The starting design is a 69-residue minibinder whose four helices and connecting loops sit against a largely helical patch of an AB hydrolase-1 domain-containing protein. Every structure and binding effect described here is a computational prediction, not a measurement.

Target sequence: MSSGPAGHVARSTVRPYSETGTHAPLRTFLPTADGIAVDSVYEPGAAVYDASAPSTRHPVFVVAHGFTGDVDRPHVRRVASALAEHGAVVTFSFRGHGRSGGHSTVGDREVLDLAAVVEWARSLGHARVVTVGFSMGGSVVLRHAALYEGTVDAVVSVSAPARWYYRGTAPMRRLHWMVTRPEGRLVGRYGFRTRIHHREWDPVPLSPVEAVPRIAPTPLLIVHGDQDGYFPLDHPRMLAGAAAGHGELWVEHGMGHAEHAADDGLLARIGDWAVARAG

Starting binder sequence: MSRPEKMAEEMVKIHENNLGEGVEEEITFEDLDKMSKEERKEVLRLMFKKILDDEEEYEEFLKDLDKID

Modelled complex:
């Protein structure tokens, strides 16, 4: 791991660094448990260094992008910038996306990528870790919290499907074709810069709706737009129902799908929620 | 004017609209499955000729496409 850098310039109050922590931006490839290199970016954020706010109240946000995204996409950078007002931010590219190795399994083995990134975020000296996932990344943050109990302090799932194999909307039928056909995987690779694994799931992984009951007592926020063209509102309602009174559901009027649709006002509210709930 | 040309135009629109959120399909991806193998490949050649700016990348795509049986 990189060593910590010199302190920040005076726009914010700079805190002393610990010998094991870092306060400088970092970019590195993280190894997953199954040997995939994950392109990861750490930005310490101005709020982390405010001497009037204890560091334990300012989390690190780990942002999990949607299918066909990557750490360098403009909307991912915008999400990171907005959340940086509330804490440090880690972004990364899932397997098969951007400069990361391997092939996407469309929400299955991506939990291993997130697990490596969460562990890295903690190793950088942050006591509070909040995952924020969009679309495919939204399903992965739910699954990760269920499979890796106690490793995160809050979970935010945005625009996630509740169940696998949903084909009720045109975009989801197109995605299904792209994932399941050899020609479709070429469209993914060359048209969407996404390398897609050629084999079907075996076994079928824990679904988002199956994952949700295992997340308590970790704080959970489910966010979904009422204009989401991929997943109708029965999806977030199924997720909220599975939470059985644990967690919160925000149905956002006029919001579409995923990173593109999450405006800065919503991201600020997510940041406020996370600061209040993580820890 | 050909069927492959019309299909390729629709696929470029779908690609430009991030899999077409909010765009209703007039041409389904199942329509591609009904085409012959060679016709499907022609659709993809035409689509990616419009999408890819880099000649080397397009030639790479063509090589990969030819490997599909």
């Amino acid at each position: 791991m990189s060593s910590g850098p010199a302190g920040h310039v005076a726009r914010s109050t700079v805190r002393p660094y610990s010998e094991t922590g870092t306060h400088a931006p970092l970019r590195t490839f993280l190894p997953t448990a199954d040997g995939i290199a994950v392109d990861s970016v750490y930005e310490p954020g101005a709020a982390v260094y405010d001497a009037s706010a204890p560091s334990t109240r300012h989390p690190v946000f780990v942002v999990a992008h949607g299918f066909t995204g990557d750490v360098d996409r403009p909307h991912v950078r915008r999400v990171a910038s907005a959340l940086a007002e509330h804490g440090a931010v880690v972004t990364f590219s899932f397997r098969g996306h951007g400069r990361s190795g391997g092939h996407s399994t469309v929400g299955d083995r991506e939990v291993l990528d997130l697990a490596a990134v969460v562990e890295w975020a903690r190793s950088l000296g942050h006591a509070r870790v909040v995952t924020v996932g969009f679309s495919m990344g939204g399903s992965v943050v739910l699954r990760h919290a269920a499979l890796y109990e106690g490793t995160v302090d809050a979970v935010v799932s945005v625009s996630a499907p509740a169940r696998w194999y949903y084909r009720g909307t045109a975009p989801m039928r197109r995605l299904h074709w792209m994932v399941t056909r050899p020609e479709g995987r070429l469209v993914g690779r060359y048209g969407f810069r996404t390398r897609i694994h050629h084999r079907e799931w075996d076994p079928v992984p824990l679904s988002p709706v199956e994952a949700v009951p295992r997340i308590a007592p970790t704080p959970l926020l489910i966010v979904h737009g009422d204009q989401d063209g991929y997943f109708p509102l029965d999806h977030p309602r199924m997720l909220a129902g599975a939470a059985a009174g644990h967690g919160e559901l925000w149905v956002e009027h006029g919001m579409g799908h995923a990173e593109h649709a999450a405006d800065d006002g919503l991201l600020a509210r997510i940041g406020d929620w996370a600061v209040a709930r993580a820890g | 004017m050909s069927r492959p040309e019309k299909m390729a135009e629709e696929m470029v629109k779908i690609h430009e609209n991030n899999l077409g959120e909010g765009v209703e399909e007039e041409i389904t991806f199942e329509d591609l499955d009904k085409m012959s193998k060679e016709e499907r490949k022609e659709v993809l050649r035409l689509m990616f000729k419009k999408i890819l700016d880099d000649e080397e990348e397009y030639e790479e795509f063509l090589k990969d496409l030819d490997k599909i049986d």

The binder's first helix and the loop after it meet the target's Arg174, Gly191, Phe192 and Tyr230. Its second helix rests on Trp177, while the third and fourth cover the stretch from Glu183 to Gly191. Each mutant is built on, and compared with, the best design so far, called the template.

With E21L, is the binder predicted to become less sticky toward the target?

Result: Yes, less sticky. The binder's loop residue Glu21 hydrogen-bonds to the backbone of the target's Gly229 and His257 and lies against Tyr230. Leucine finds no lasting contact, the binder shifts, and its Ile14, His15 and Asn18 lose contacts too. A greasy side chain seems ill-suited to this polar spot.

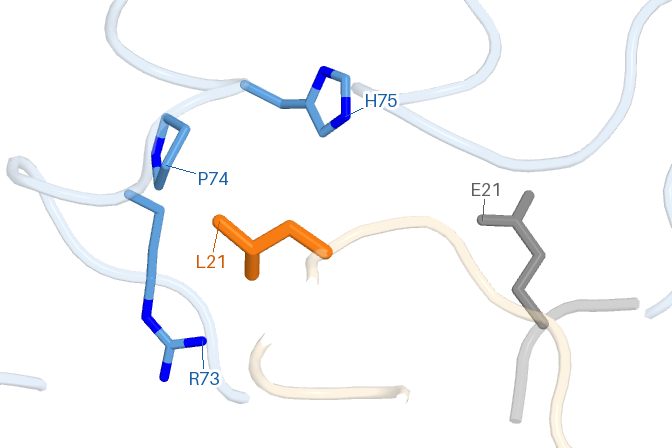
E21L near target Arg73, Pro74 and His75, with the old binder laid onto the new pose; the old side chain is gray, the new one orange and target residues blue. Throughout, dashed lines are the polar contacts of just the one model drawn; some don't hold up in repeat predictions, and the text doesn't count them.

Is F48Y expected to be affinity-enhancing or affinity-reducing?

Result: Expected to be reducing. Phe48, in the binder's third helix, nestles against the target's Val187, Tyr190 and Gly191. Tyrosine loses Tyr190, suggesting that its hydroxyl fits this nonpolar patch poorly. The binder's Glu60 gains a backbone hydrogen bond to Tyr190, but its Glu21 lets go of the target's Tyr230 and His257.

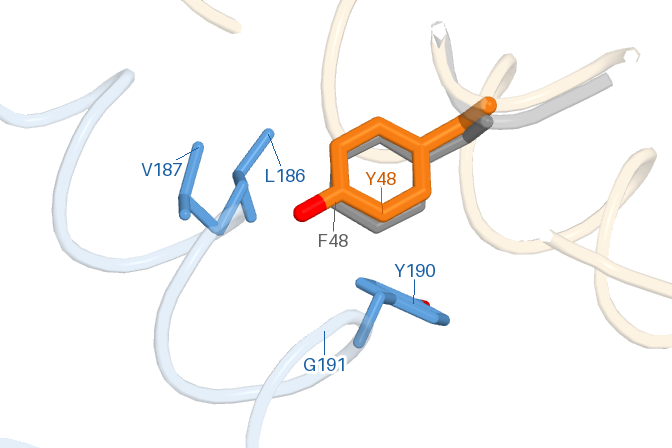
F48Y beside target Leu186, Val187, Tyr190 and Gly191.

Would E57L likely compromise the binder's hold on the target?

Result: Unlikely; the predicted hold stays about the same. Glutamate and leucine both lean on the target's Tyr190 from the binder's fourth helix, so the contact apparently does not need the charge. The template is unchanged.

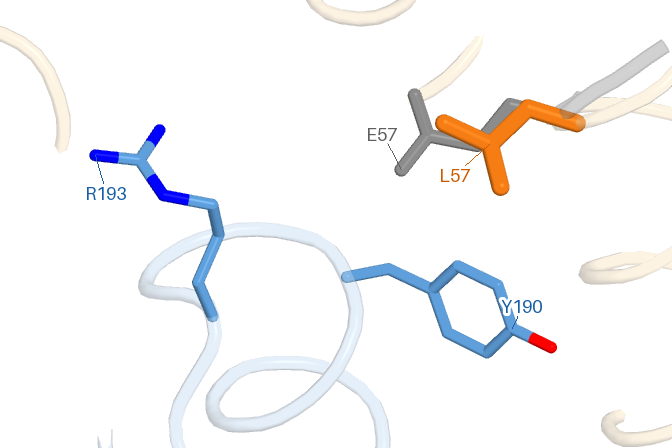
E57L beside target Tyr190 and Arg193.

Does E10F make the modelled binder less sticky?

Result: No, it becomes stickier, and this mutant is the new template. Glu10, in the binder's first helix, has no steady partner on the target, whereas phenylalanine grazes Arg174. Aromatic rings can lie favorably against arginine, though so light a touch explains the gain only in part.

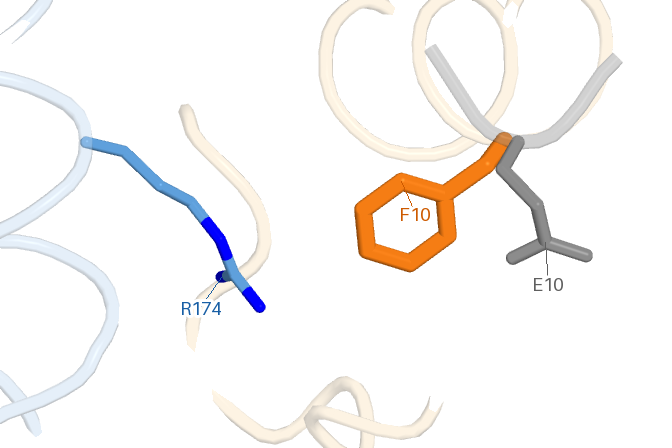
E10F beside target Arg174.

Is N18E expected to raise affinity or lower it?

Result: Expected to do neither, so Asn18 stays. This binder loop residue has a backbone hydrogen bond to the target's Tyr230. Glutamate trades it for glancing contacts with Thr68, Arg73, Phe192 and Tyr230, while the binder's Leu19 picks up the target's Pro171. Losses and gains may cancel.

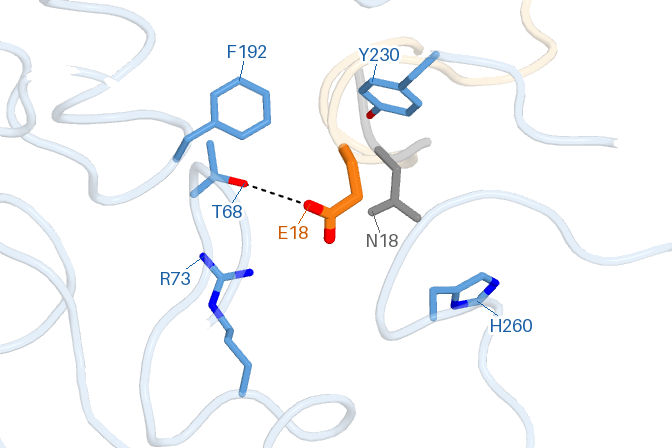
N18E among target Thr68, Arg73, Phe192, Tyr230 and His260.

Would M11L likely compromise the hold?

Result: Yes, the prediction is a weaker hold. In the template, Met11 of the first helix rests on the target's Trp177. Leucine is also hydrophobic but makes no steady contact, probably because its shorter, branched chain cannot reach the ring as flexible methionine does.

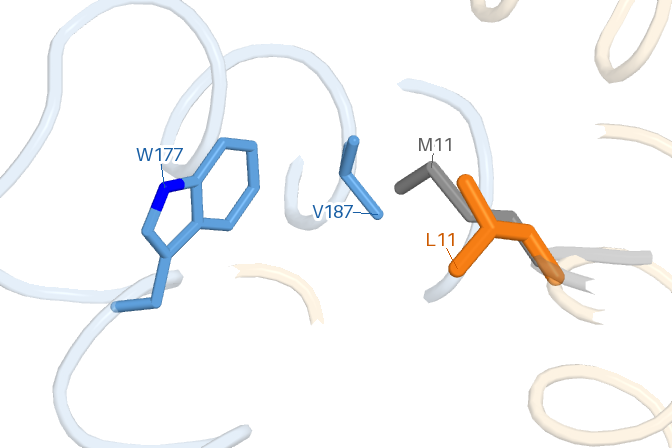
M11L near target Trp177 and Val187.

With F29Y, is the binder predicted to lose stickiness?

Result: No, it is about equally sticky, and Phe29 is retained. Either ring, projecting from the binder's second helix, sits against the target's Arg174 and Trp177. The added hydroxyl seems to find room but no useful job.

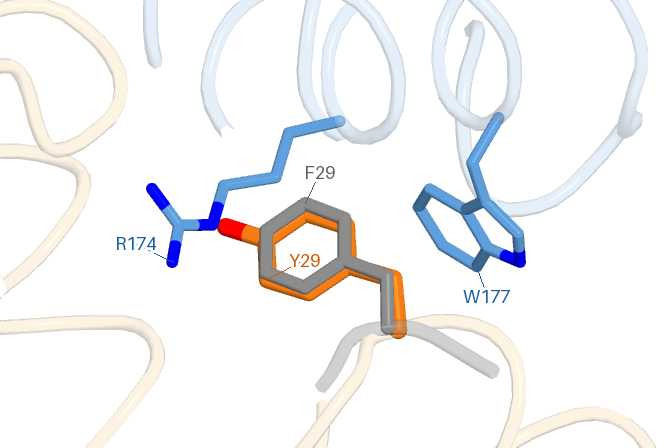
F29Y beside target Arg174 and Trp177.

Should L32H be expected to enhance affinity or reduce it?

Result: Expected to do neither. Leu32, also in the binder's second helix, lies on the target's Trp177. Histidine keeps that contact and reaches Glu183 too, so this position appears to tolerate a more polar side chain. The template keeps leucine.

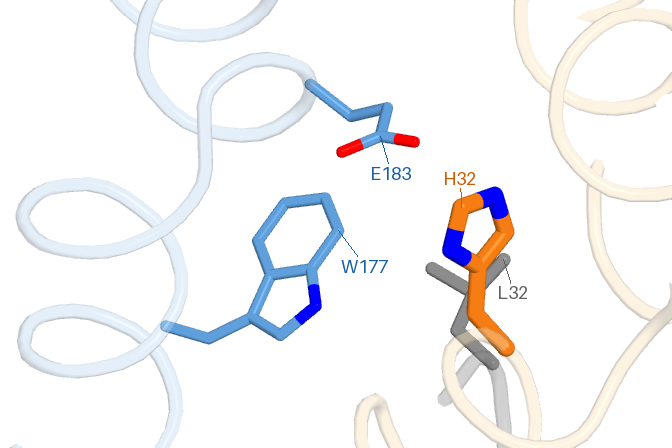
L32H beside target Trp177 and Glu183.

Is H15S likely to loosen the binder's grip?

Result: Yes, the computed grip is looser. His15, in the binder's first helix, hydrogen-bonds to the backbone of the target's Gly191 and presses against Gly191 and Phe192. Serine keeps only the Phe192 contact; although polar, it is presumably too short to make the bond.

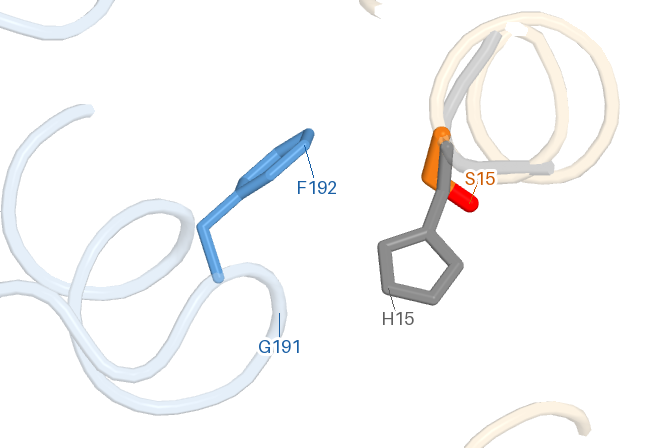
H15S beside target Gly191 and Phe192.

Does L44I leave the modelled binder less sticky?

Result: Yes, less sticky. Leucine and isoleucine both touch the target's Glu183 from the binder's third helix, but in the mutant the binder's Phe61 loses the target's Leu186. Branching closer to the backbone may disturb how the third and fourth helices settle together.

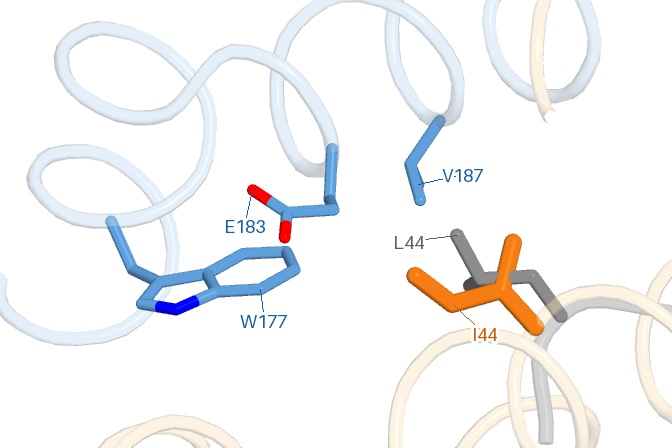
L44I near target Trp177, Glu183 and Val187.

Is F10Y expected to be affinity-enhancing or affinity-reducing?

Result: Expected to be neither, and Phe10 remains. Tyrosine turns the binder's light touch on the target's Arg174 into a hydrogen bond. The new bond may do little more than replace one with water, leaving the shared aromatic ring as the useful feature.

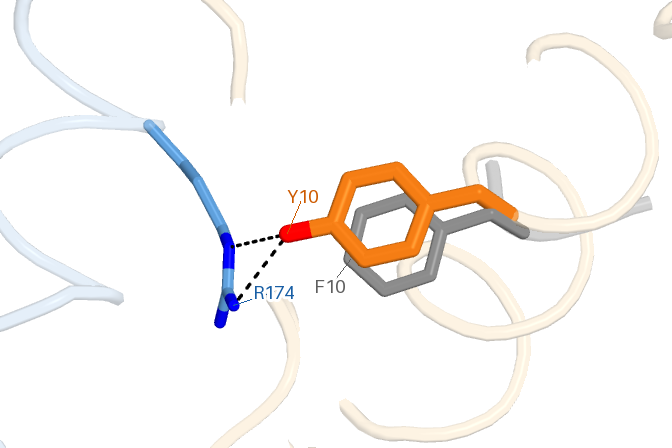
F10Y beside target Arg174.

Would E21D likely compromise the hold?

Result: Unlikely; the hold is predicted to tighten, and this mutant becomes the template. The binder's Glu21 bonds to the target's Gly229 and His257 backbone, but also sits near the like charge of Asp228. The shorter aspartate gives up those bonds and only brushes Pro171 and Gly229. Elsewhere in the loop, Glu24 gains a salt bridge to the target's Arg173, while Gly20 loses its backbone bond to Arg174. Less repulsion and the new bridge may explain the gain. Since leucine also removes the repulsion yet fares worse, staying small or polar probably matters too.

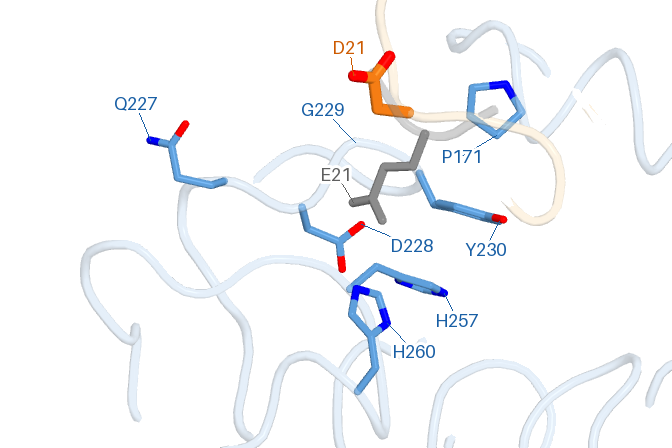
E21D near target Pro171, Asp228, Gly229, Tyr230 and His257.

With E25V, is the binder predicted to become less sticky?

Result: Yes, far less sticky. The binder's loop residue Glu25 only skims the target's Arg174, and valine has no stable contact. The binder moves: its Glu26 meets the target's Ala170, but Met11 leaves Trp177, and Ile14 and Leu19 lose contacts with Arg174. The faint original contact hardly accounts for this, so glutamate may support the loop's shape or offer a helpful negative charge.

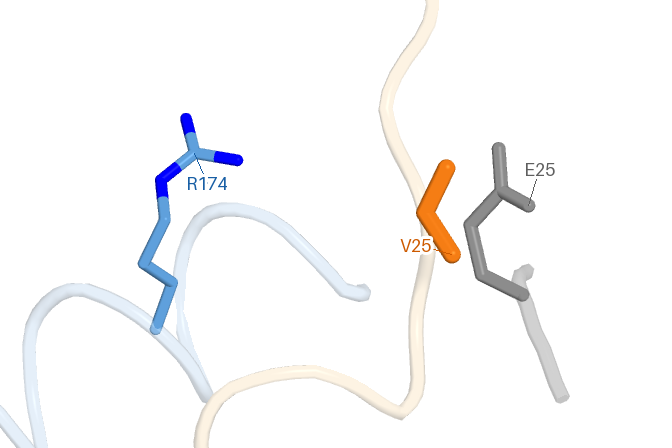
E25V near target Arg174.

Is M11K expected to raise affinity or lower it?

Result: Expected to lower it greatly. The binder's Met11 lies on the target's Trp177, but lysine makes no lasting contact and the pose changes. The binder's Ile14 loses Arg174 and His15 loses Gly191, while its Arg3 and Pro4 land on the target's Tyr190 to Phe192 stretch. Taken with M11L, this suggests the position needs both length and a nonpolar character.

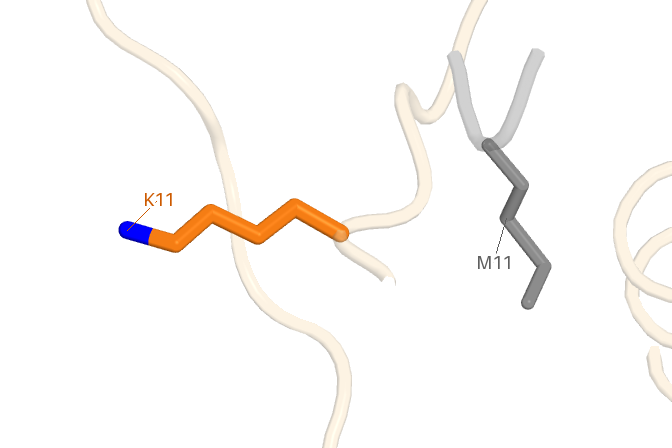
M11K with the old binder laid onto the new pose, where no target residue is close enough to be drawn.

Is F10R likely to weaken the hold?

Result: Yes, the modelled hold weakens. The binder's Phe10 grazes the target's Arg174, whereas arginine makes no steady contact, plausibly because like charges repel. The binder's Ile27 gains a backbone hydrogen bond to Arg174, but its Met11 comes off Trp177 and its Glu24 loses the salt bridge to Arg173.

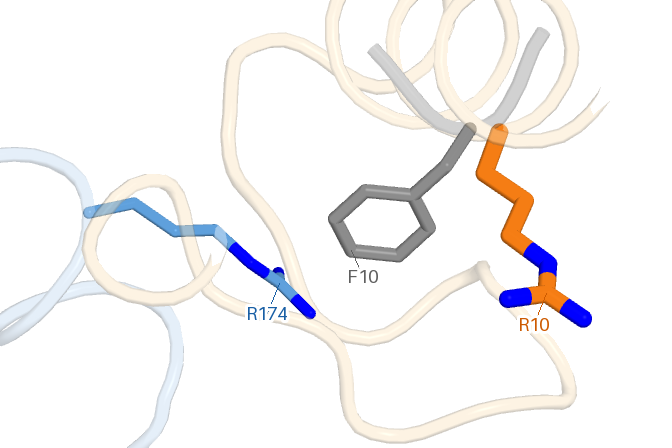
F10R near target Arg174.

Does E60D make the binder less sticky in the prediction?

Result: No, about equally sticky, so Glu60 stays. From the binder's fourth helix, glutamate just reaches the target's Tyr190, and the aspartate mutant has a backbone hydrogen bond to it. Side-chain length seems to matter little here.

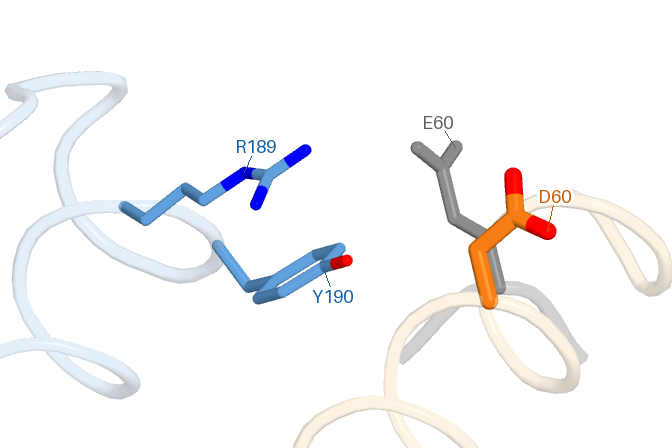
E60D beside target Arg189 and Tyr190.

Is H15F expected to enhance affinity or reduce it?

Result: Expected to reduce it. Like the binder's His15, phenylalanine covers the target's Gly191 and Phe192, but its ring cannot hydrogen-bond to the Gly191 backbone. The binder's Phe29 also loses a backbone bond to the target's Trp177. Serine and phenylalanine both forfeit the Gly191 bond, which points to it as histidine's advantage.

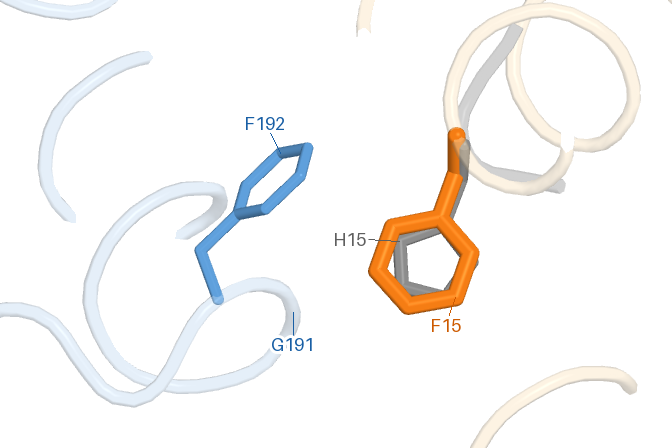
H15F beside target Gly191 and Phe192.

The best design overall is E10F+E21D. It is predicted to bind better than the starting design, and its interface is modelled with confidence.

Final binder sequence: MSRPEKMAEFMVKIHENNLGDGVEEEITFEDLDKMSKEERKEVLRLMFKKILDDEEEYEEFLKDLDKID

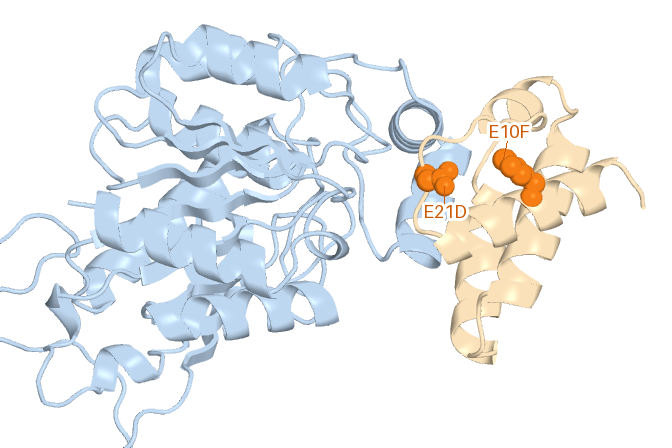
The whole final complex, with the target pale blue, the binder pale orange and the side chains changed by E10F+E21D as orange spheres.

What does this target want from a binder?

The predictions favor nonpolar cover for the target's Trp177 and its Leu186, Val187 and Tyr190 patch. On the binder, that means a long, flexible Met11 and a plain aromatic Phe48, supported by leucine at 44. Position 15 favors histidine, which both fills space and bonds to the target's Gly191 backbone. Near the target's Arg174, binder positions 10 and 29 accept either phenylalanine or tyrosine, and the loop does best with a short acid at 21 and glutamate kept at 25. Positions 18, 32, 57 and 60 each tolerate the substitution tried.

The final model also pairs the binder's Glu24, Asp33, Arg40, Glu57 and Asp64 with the target's Arg173, Arg181, Glu183, Arg193 and Arg189, respectively, and uses the binder's Ile14, Leu19, Phe61, Leu65 and Ile68 for packing. No mutant tests these pairings or packing residues in the final design.

The predictions argue against positive charge at binder positions 10 and 11, and against hydrophobic replacements for the loop acids at 21 and 25. They also disfavor losing the hydrogen bond at 15, and even the mild-looking swaps M11L, L44I and F48Y.